Engineer: The target is a bacterial DUF1858 domain-containing protein: MTSSGTVVHLQSKAMDRTGITREQLETMRIKDLLDAFPETAAVLYNHFGASCFGCPAVQKERLETGVLVHQADADHFYRDVMEEIQSVRTEKLD

The starting nanobody, numbered sequentially along its chain, is: EVQLVESGGGLVQAGGFLRLSCELRGSTSSIGAMAWFRQAPGKEREFVAGMGRRIYYMEFVKGRFTISRDNAKSTVYLQMSSLKPEDTAIYFCARDTRGAVYLDPSLYDYWGRGTQVTVSS

Structure prediction before any mutation:
Amino acid sequence: MTSSGTVVHLQSKAMDRTGITREQLETMRIKDLLDAFPETAAVLYNHFGASCFGCPAVQKERLETGVLVHQADADHFYRDVMEEIQSVRTEKLD
Amino acid sequence: EVQLVESGGGLVQAGGFLRLSCELRGSTSSIGAMAWFRQAPGKEREFVAGMGRRIYYMEFVKGRFTISRDNAKSTVYLQMSSLKPEDTAIYFCARDTRGAVYLDPSLYDYWGRGTQVTVSS
Repeated sequence: MTSSGTVVHLQSKAMDRTGITREQLETMRIKDLLDAFPETAAVLYNHFGASCFGCPAVQKERLETGVLVHQADADHFYRDVMEEIQSVRTEKLD
Repeated sequence: EVQLVESGGGLVQAGGFLRLSCELRGSTSSIGAMAWFRQAPGKEREFVAGMGRRIYYMEFVKGRFTISRDNAKSTVYLQMSSLKPEDTAIYFCARDTRGAVYLDPSLYDYWGRGTQVTVSS
């Protein structure tokens, strides 16, 4: 994953590991999350509701903005997202 | 061969109830995640409810439908109550072996043939 604001020594491989952090997630847009980790769509629906899927402009907003706009609990939201990604990405490898 | 077999559909009056079943056949592995979709005539297949590590419901069925599982029977159920004519559709189950619940039907590789639910007014 390319880090926002960091241009030196970046790896060309993005998201090839299951160790995504909350810090990385906070800088992603909703659309980027859904493109990279489609398994998180149900988590987003649960926390943000249906409106975030019916409006392309909303999908361009950052996750941290979405947490505020939709009045989600940030700690639970990011935990649920990270757990979903980790569960899906590691279940078949073990 | 792996198969998903839906049953429990039928004709019911508005306000009634039905219990749909989706049985996983031909697999010795765990169920993984199972989800219910529905498709009304002329409409796209849409997510209804899913069960993986967590249970997810679309808002339009919240409080009326309950998803559950019986691991011994390799079966997932959709208990439907307070049925409305707009619930009329073919109901499909889908499976993801990794345990993911996707809202996008194109991401599932395993599908049942569907069971018809018709709710008359």

Analyst: All structures and binding effects here are computed estimates, untested by experiment.

Engineer: Does the first trial, Leu103→Lys, bind less or more avidly than the starting baseline?

Analyst: Less avidly, by prediction. The binder's CDR3 leucine packs against target Ala41, Ala42, Tyr45 and Phe53. Lysine leaves no reliable pose, probably because this hydrophobic patch cannot accommodate a charge.

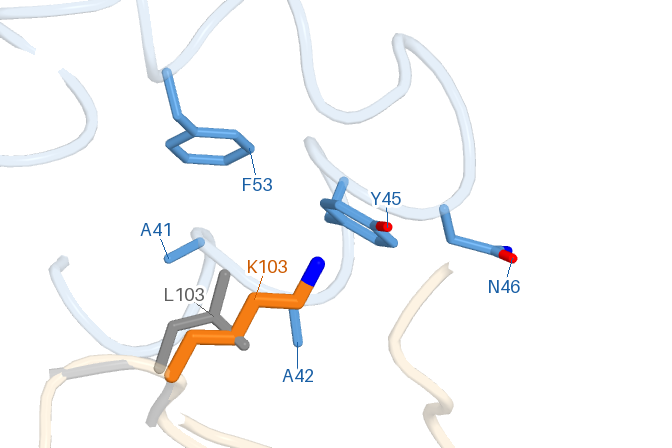
Leu103→Lys overlaid on the baseline pose, with the old side chain gray, the new orange, and target residues including Tyr45 and Phe53 blue. Each close-up shows one of several predicted models, with close polar atoms joined by dashes; only those that persist from model to model count as bonds in the text.

Engineer: Say we engineer Tyr57→Phe into CDR2. Gain, loss or no real change?

Analyst: No real change is predicted, so tyrosine stays. Either ring only grazes target Tyr45, suggesting the hydroxyl contributes little.

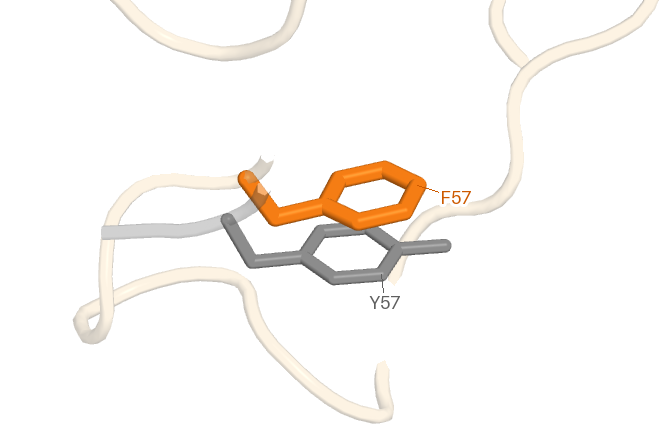
Tyr57→Phe, with no target residue close enough to draw.

Engineer: Statement: Ala100→Leu would impair recognition. True?

Analyst: True, in the models. This CDR3 alanine rests against target Val88, and leucine yields no convincing complex. The larger side chain may not fit.

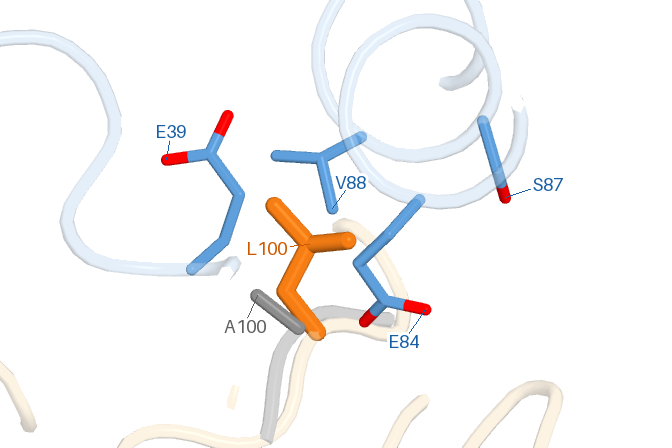
Ala100→Leu overlaid on the baseline pose, near target Ser87 and Val88.

Engineer: Should I prioritize Tyr102→Gly?

Analyst: No, predicted binding falls. The CDR3 tyrosine lies against target Pro38 and Glu39, and with glycine the pose becomes uncertain. Removing the ring sacrifices that packing and may loosen the loop.

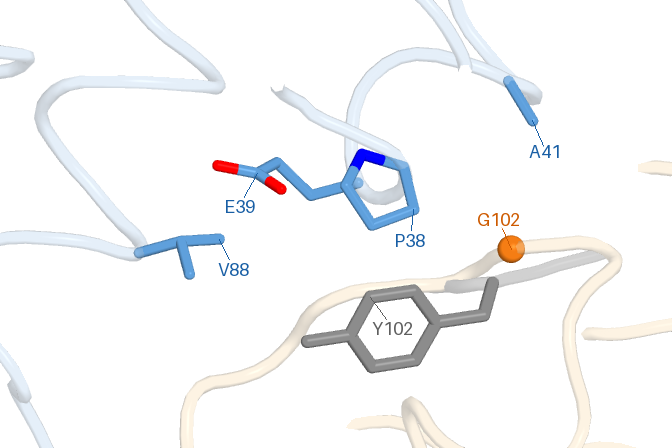
Tyr102→Gly beside target Pro38 and Glu39.

Engineer: Does Tyr102→Lys bind less or more avidly?

Analyst: Less avidly, the models suggest. Lysine could in principle pair with target Glu39, but no dependable pose emerges. Both replacements point to the value of a broad ring against target Pro38.

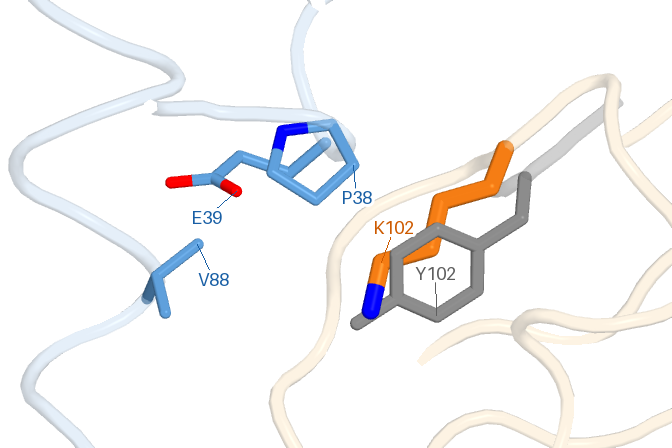
Tyr102→Lys beside target Pro38 and Glu39.

Engineer: Suppose we introduce Tyr56→Ser. Gain or loss?

Analyst: A predicted loss. This CDR2 tyrosine covers target Ala42, Val43 and Asn46, whereas the serine variant cannot be placed confidently. Serine keeps a hydroxyl but presumably cannot span that helical surface.

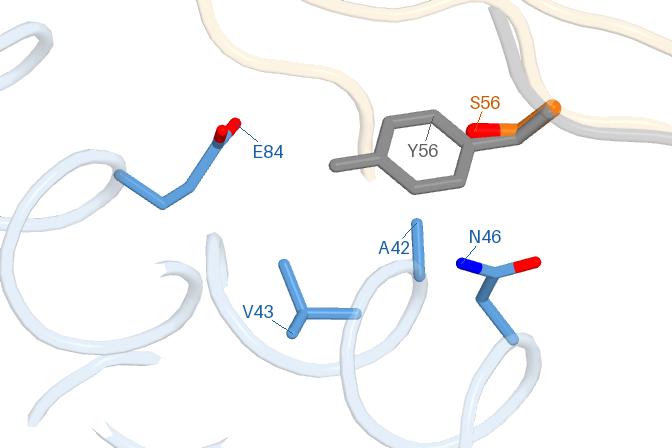
Tyr56→Ser overlaid on the baseline pose, near target Ala42, Val43 and Asn46.

Engineer: Thr97→Arg would impair recognition. True?

Analyst: Not true; predicted recognition improves, and this becomes the baseline. Neither residue makes a persistent target contact from this CDR3 position, so the contacts leave the gain unexplained.

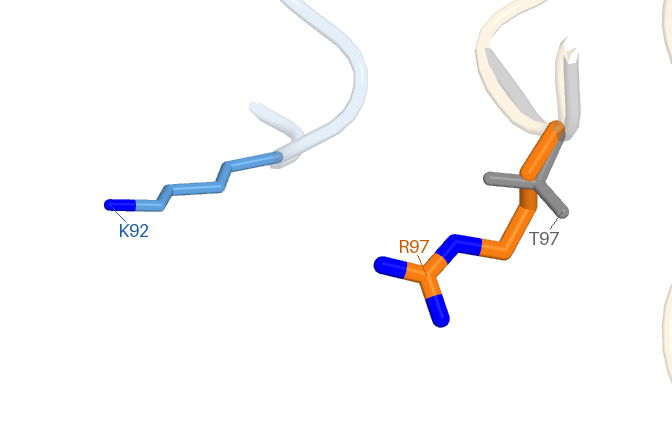
Thr97→Arg near target Lys92.

Engineer: Is Arg54→Tyr worth prioritizing?

Analyst: No, modeled binding falls. The CDR2 arginine forms salt bridges with target Asp80, Glu83 and Glu84, despite nearby Arg79. Tyrosine packs on target Val43 and Asp80 and hydrogen-bonds to the latter, which apparently cannot replace the charge pairing. Binder Tyr56, Ala100 and Leu103 also lose contact with target Val43, Val88 and Ala42, respectively.

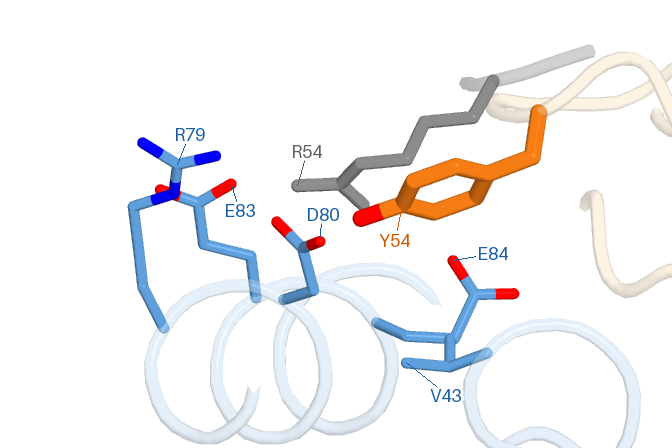
Arg54→Tyr among target Val43, Asp80, Glu83 and Glu84.

Engineer: Is Leu103→Trp less or more avid than the baseline?

Analyst: Much less, by prediction. Leucine's fit against target Ala41, Ala42, Tyr45 and Phe53 gives way to an unresolved pose. Tryptophan is hydrophobic but probably too bulky, so size seems to matter alongside polarity.

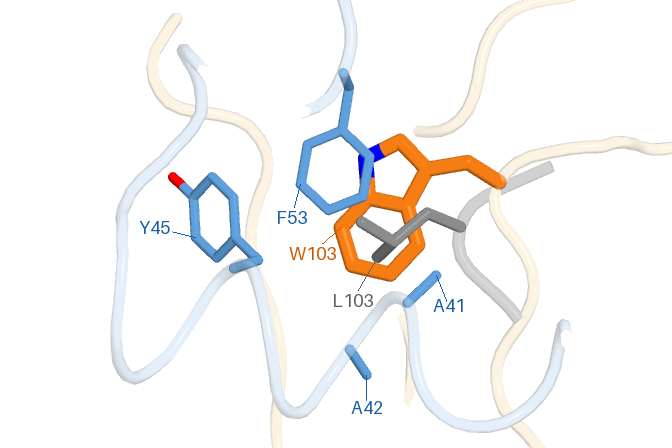
Leu103→Trp beside target Ala41, Ala42, Tyr45 and Phe53.

Engineer: Say we put in Leu107→Val. What happens to binding?

Analyst: A large computed loss. This CDR3 leucine packs against target Pro38, and valine leaves no trustworthy pose. Being shorter, it may not reach the proline.

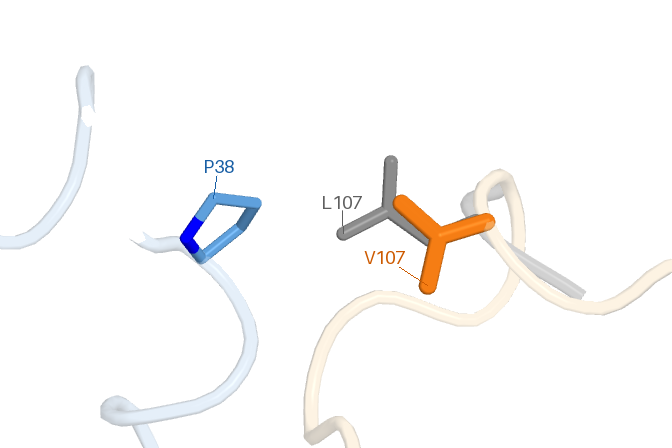
Leu107→Val near target Pro38.

Engineer: Statement: Arg54→Ser would impair recognition. True?

Analyst: True, and severely so in the predictions, with no settled complex. Serine has neither the length nor the charge to reproduce arginine's bridges to target Asp80, Glu83 and Glu84.

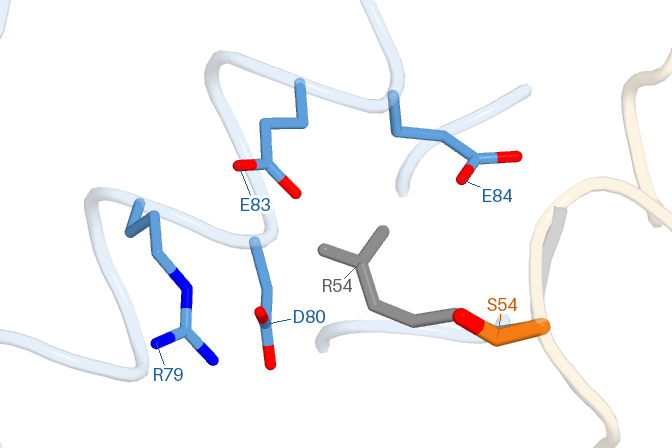
Arg54→Ser overlaid on the baseline pose, near target Asp80, Glu83 and Glu84.

Engineer: Should I prioritize Arg98→Thr?

Analyst: Yes, predicted binding rises, and it joins Arg97 in the baseline. Both residues pack against target Glu91 from CDR3, while binder Ala100 loses its contact with target Val88. That doesn't explain the gain, though shedding a positive charge near target Lys92 might help.

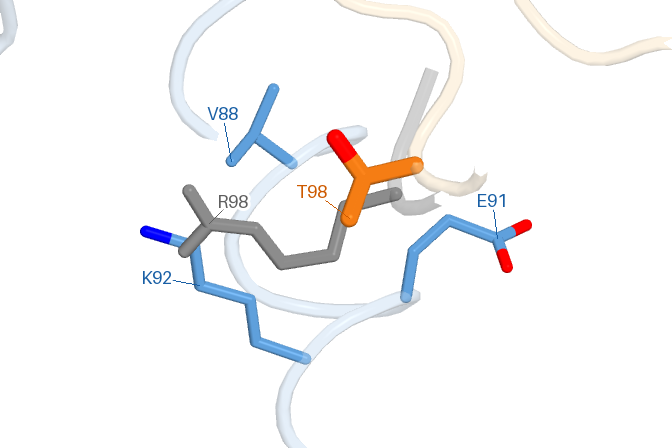
Arg98→Thr near target Val88, Glu91 and Lys92.

Engineer: Does Leu107→Gln bind less or more avidly?

Analyst: Less avidly, as modeled. Glutamine still touches target Pro38, as leucine does, but its polar amide is probably a poorer partner for that ring. Together with valine, this suggests a need for both reach and hydrophobicity.

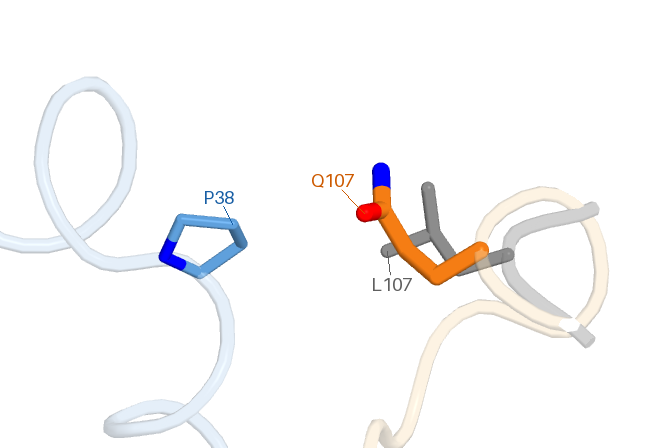
Leu107→Gln beside target Pro38.

Engineer: Say we engineer Gly52→Ala into CDR2. Gain or loss?

Analyst: A predicted gain, carried into the baseline. Neither residue steadily touches the target, but contacts shift elsewhere. Binder Arg97 gains a backbone-to-backbone hydrogen bond with target Leu93, though it nears the like-charged Lys92. Binder Thr98 now packs on that lysine, and binder Arg53 leaves target Ser87. Alanine may act indirectly by restricting the loop's flexibility.

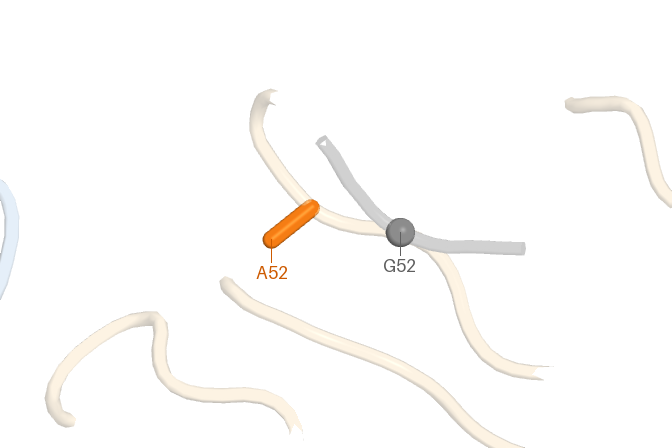
Gly52→Ala, with no target residue close enough to draw.

Engineer: Thr98→Trp would impair recognition. True?

Analyst: True; predicted recognition drops sharply. Tryptophan keeps threonine's backbone hydrogen bond to target Arg89 and its packing on Lys92, and adds Glu91. Binder Val2 and Tyr110 also reach target Asp94. However, binder Arg97 stops packing on target Leu93, and binder Asp109 loses its salt bridge to target Lys92. The bulky ring may displace the target's tail, outweighing the new contacts.

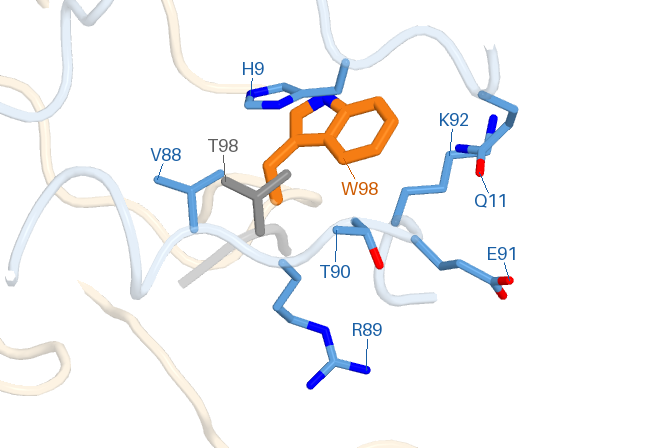
Thr98→Trp near target Arg89, Glu91 and Lys92.

Engineer: On this baseline, should I prioritize Arg54→Tyr?

Analyst: No, computed binding falls steeply, and this time no credible pose appears. Arginine now hydrogen-bonds to the backbone of target Asp80 as well as making its three salt bridges, a network a neutral ring is unlikely to replace.

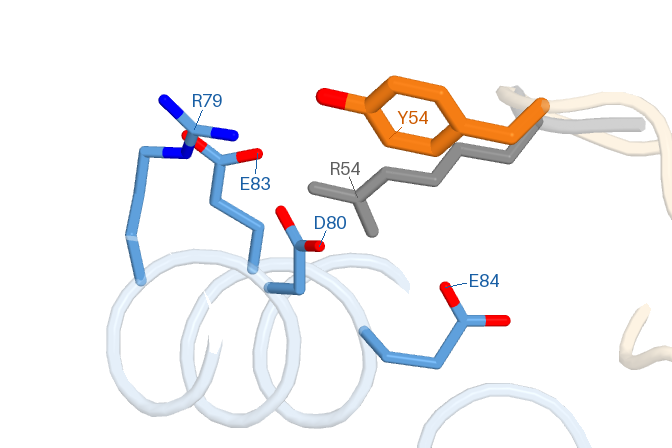
Arg54→Tyr overlaid on the baseline pose, near target Asp80, Glu83 and Glu84.

Engineer: Is Asp96→Tyr less or more avid?

Analyst: Far less avid, by prediction. This CDR3 aspartate forms a salt bridge with target Lys13, and tyrosine leaves the binding mode uncertain. Lost charge pairing, added bulk or both could be responsible.

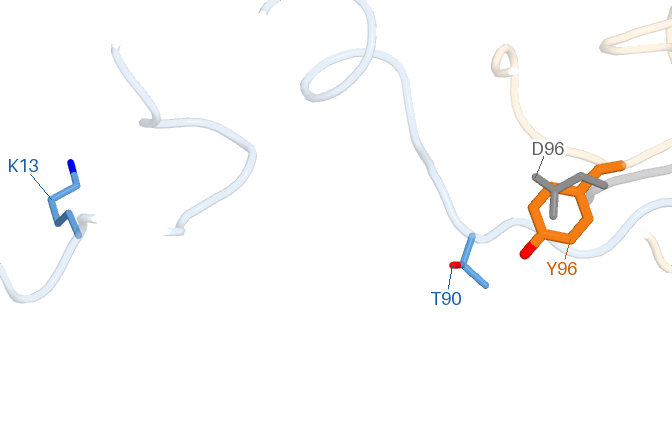
Asp96→Tyr near target Lys13 and Thr90.

Engineer: Suppose we introduce Ser27→His. Gain, loss or neither?

Analyst: A large modeled loss. The CDR1 serine hydrogen-bonds to target Asp94, which histidine only brushes. Binder Ser29 also loses its packing on target Leu93, and binder Arg54 its bond to the target Asp80 backbone. A small hydroxyl seems better suited to holding the chain's end.

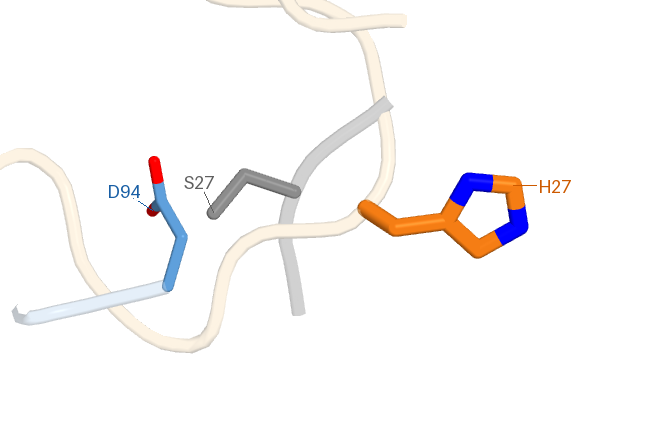
Ser27→His near target Asp94.

Engineer: Statement: Arg54→Lys would impair recognition. True?

Analyst: True, with a large predicted drop and no reliable pose. Lysine keeps the charge, but its single amino group probably cannot engage target Asp80, Glu83 and Glu84 together as arginine's broad guanidinium does.

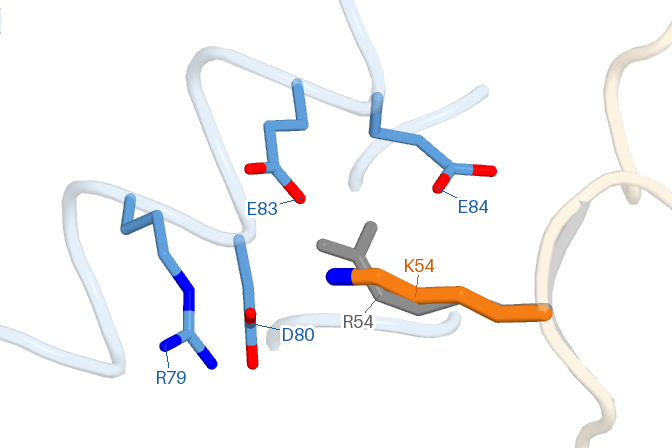
Arg54→Lys overlaid on the baseline pose, near target Asp80, Glu83 and Glu84.

Engineer: Which design comes out best overall?

Analyst: Gly52→Ala/Thr97→Arg/Arg98→Thr, predicted to bind far better than the start, with moderate confidence in its interface: EVQLVESGGGLVQAGGFLRLSCELRGSTSSIGAMAWFRQAPGKEREFVAGMARRIYYMEFVKGRFTISRDNAKSTVYLQMSSLKPEDTAIYFCARDRTGAVYLDPSLYDYWGRGTQVTVSS

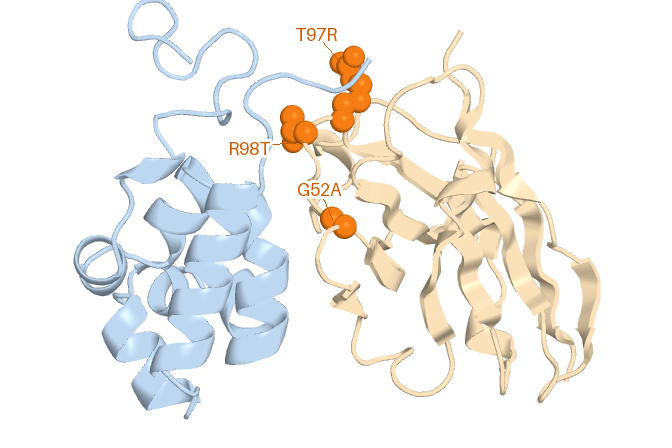
The final complex, with the target pale blue, the binder pale orange and the changed side chains as orange spheres.

Engineer: What does this target want from a binder?

Analyst: On its helices, the predictions favor a medium hydrophobic residue, binder Leu103, against target Ala41, Ala42 and Phe53, and binder Tyr102 and Leu107 against target Pro38. They favor the ring of binder Tyr56 across target Ala42, Val43 and Asn46, and specifically arginine at binder position 54 for the acidic Asp80, Glu83 and Glu84.

At the target's tail, they favor compact polar side chains and backbone hydrogen bonds: binder Ser27 with target Asp94, Thr98 with target Arg89, and Arg97 with target Leu93. Binder Asp96 and Asp109 pair with target Lys13 and Lys92, while binder Ala52 seems to help indirectly.

The models argue against extra bulk at binder positions 27, 96, 98, 100 and 103, charged or polar replacements at 103 and 107, shortening 107, losing the rings at 56 and 102, and exchanging Arg54, even for lysine.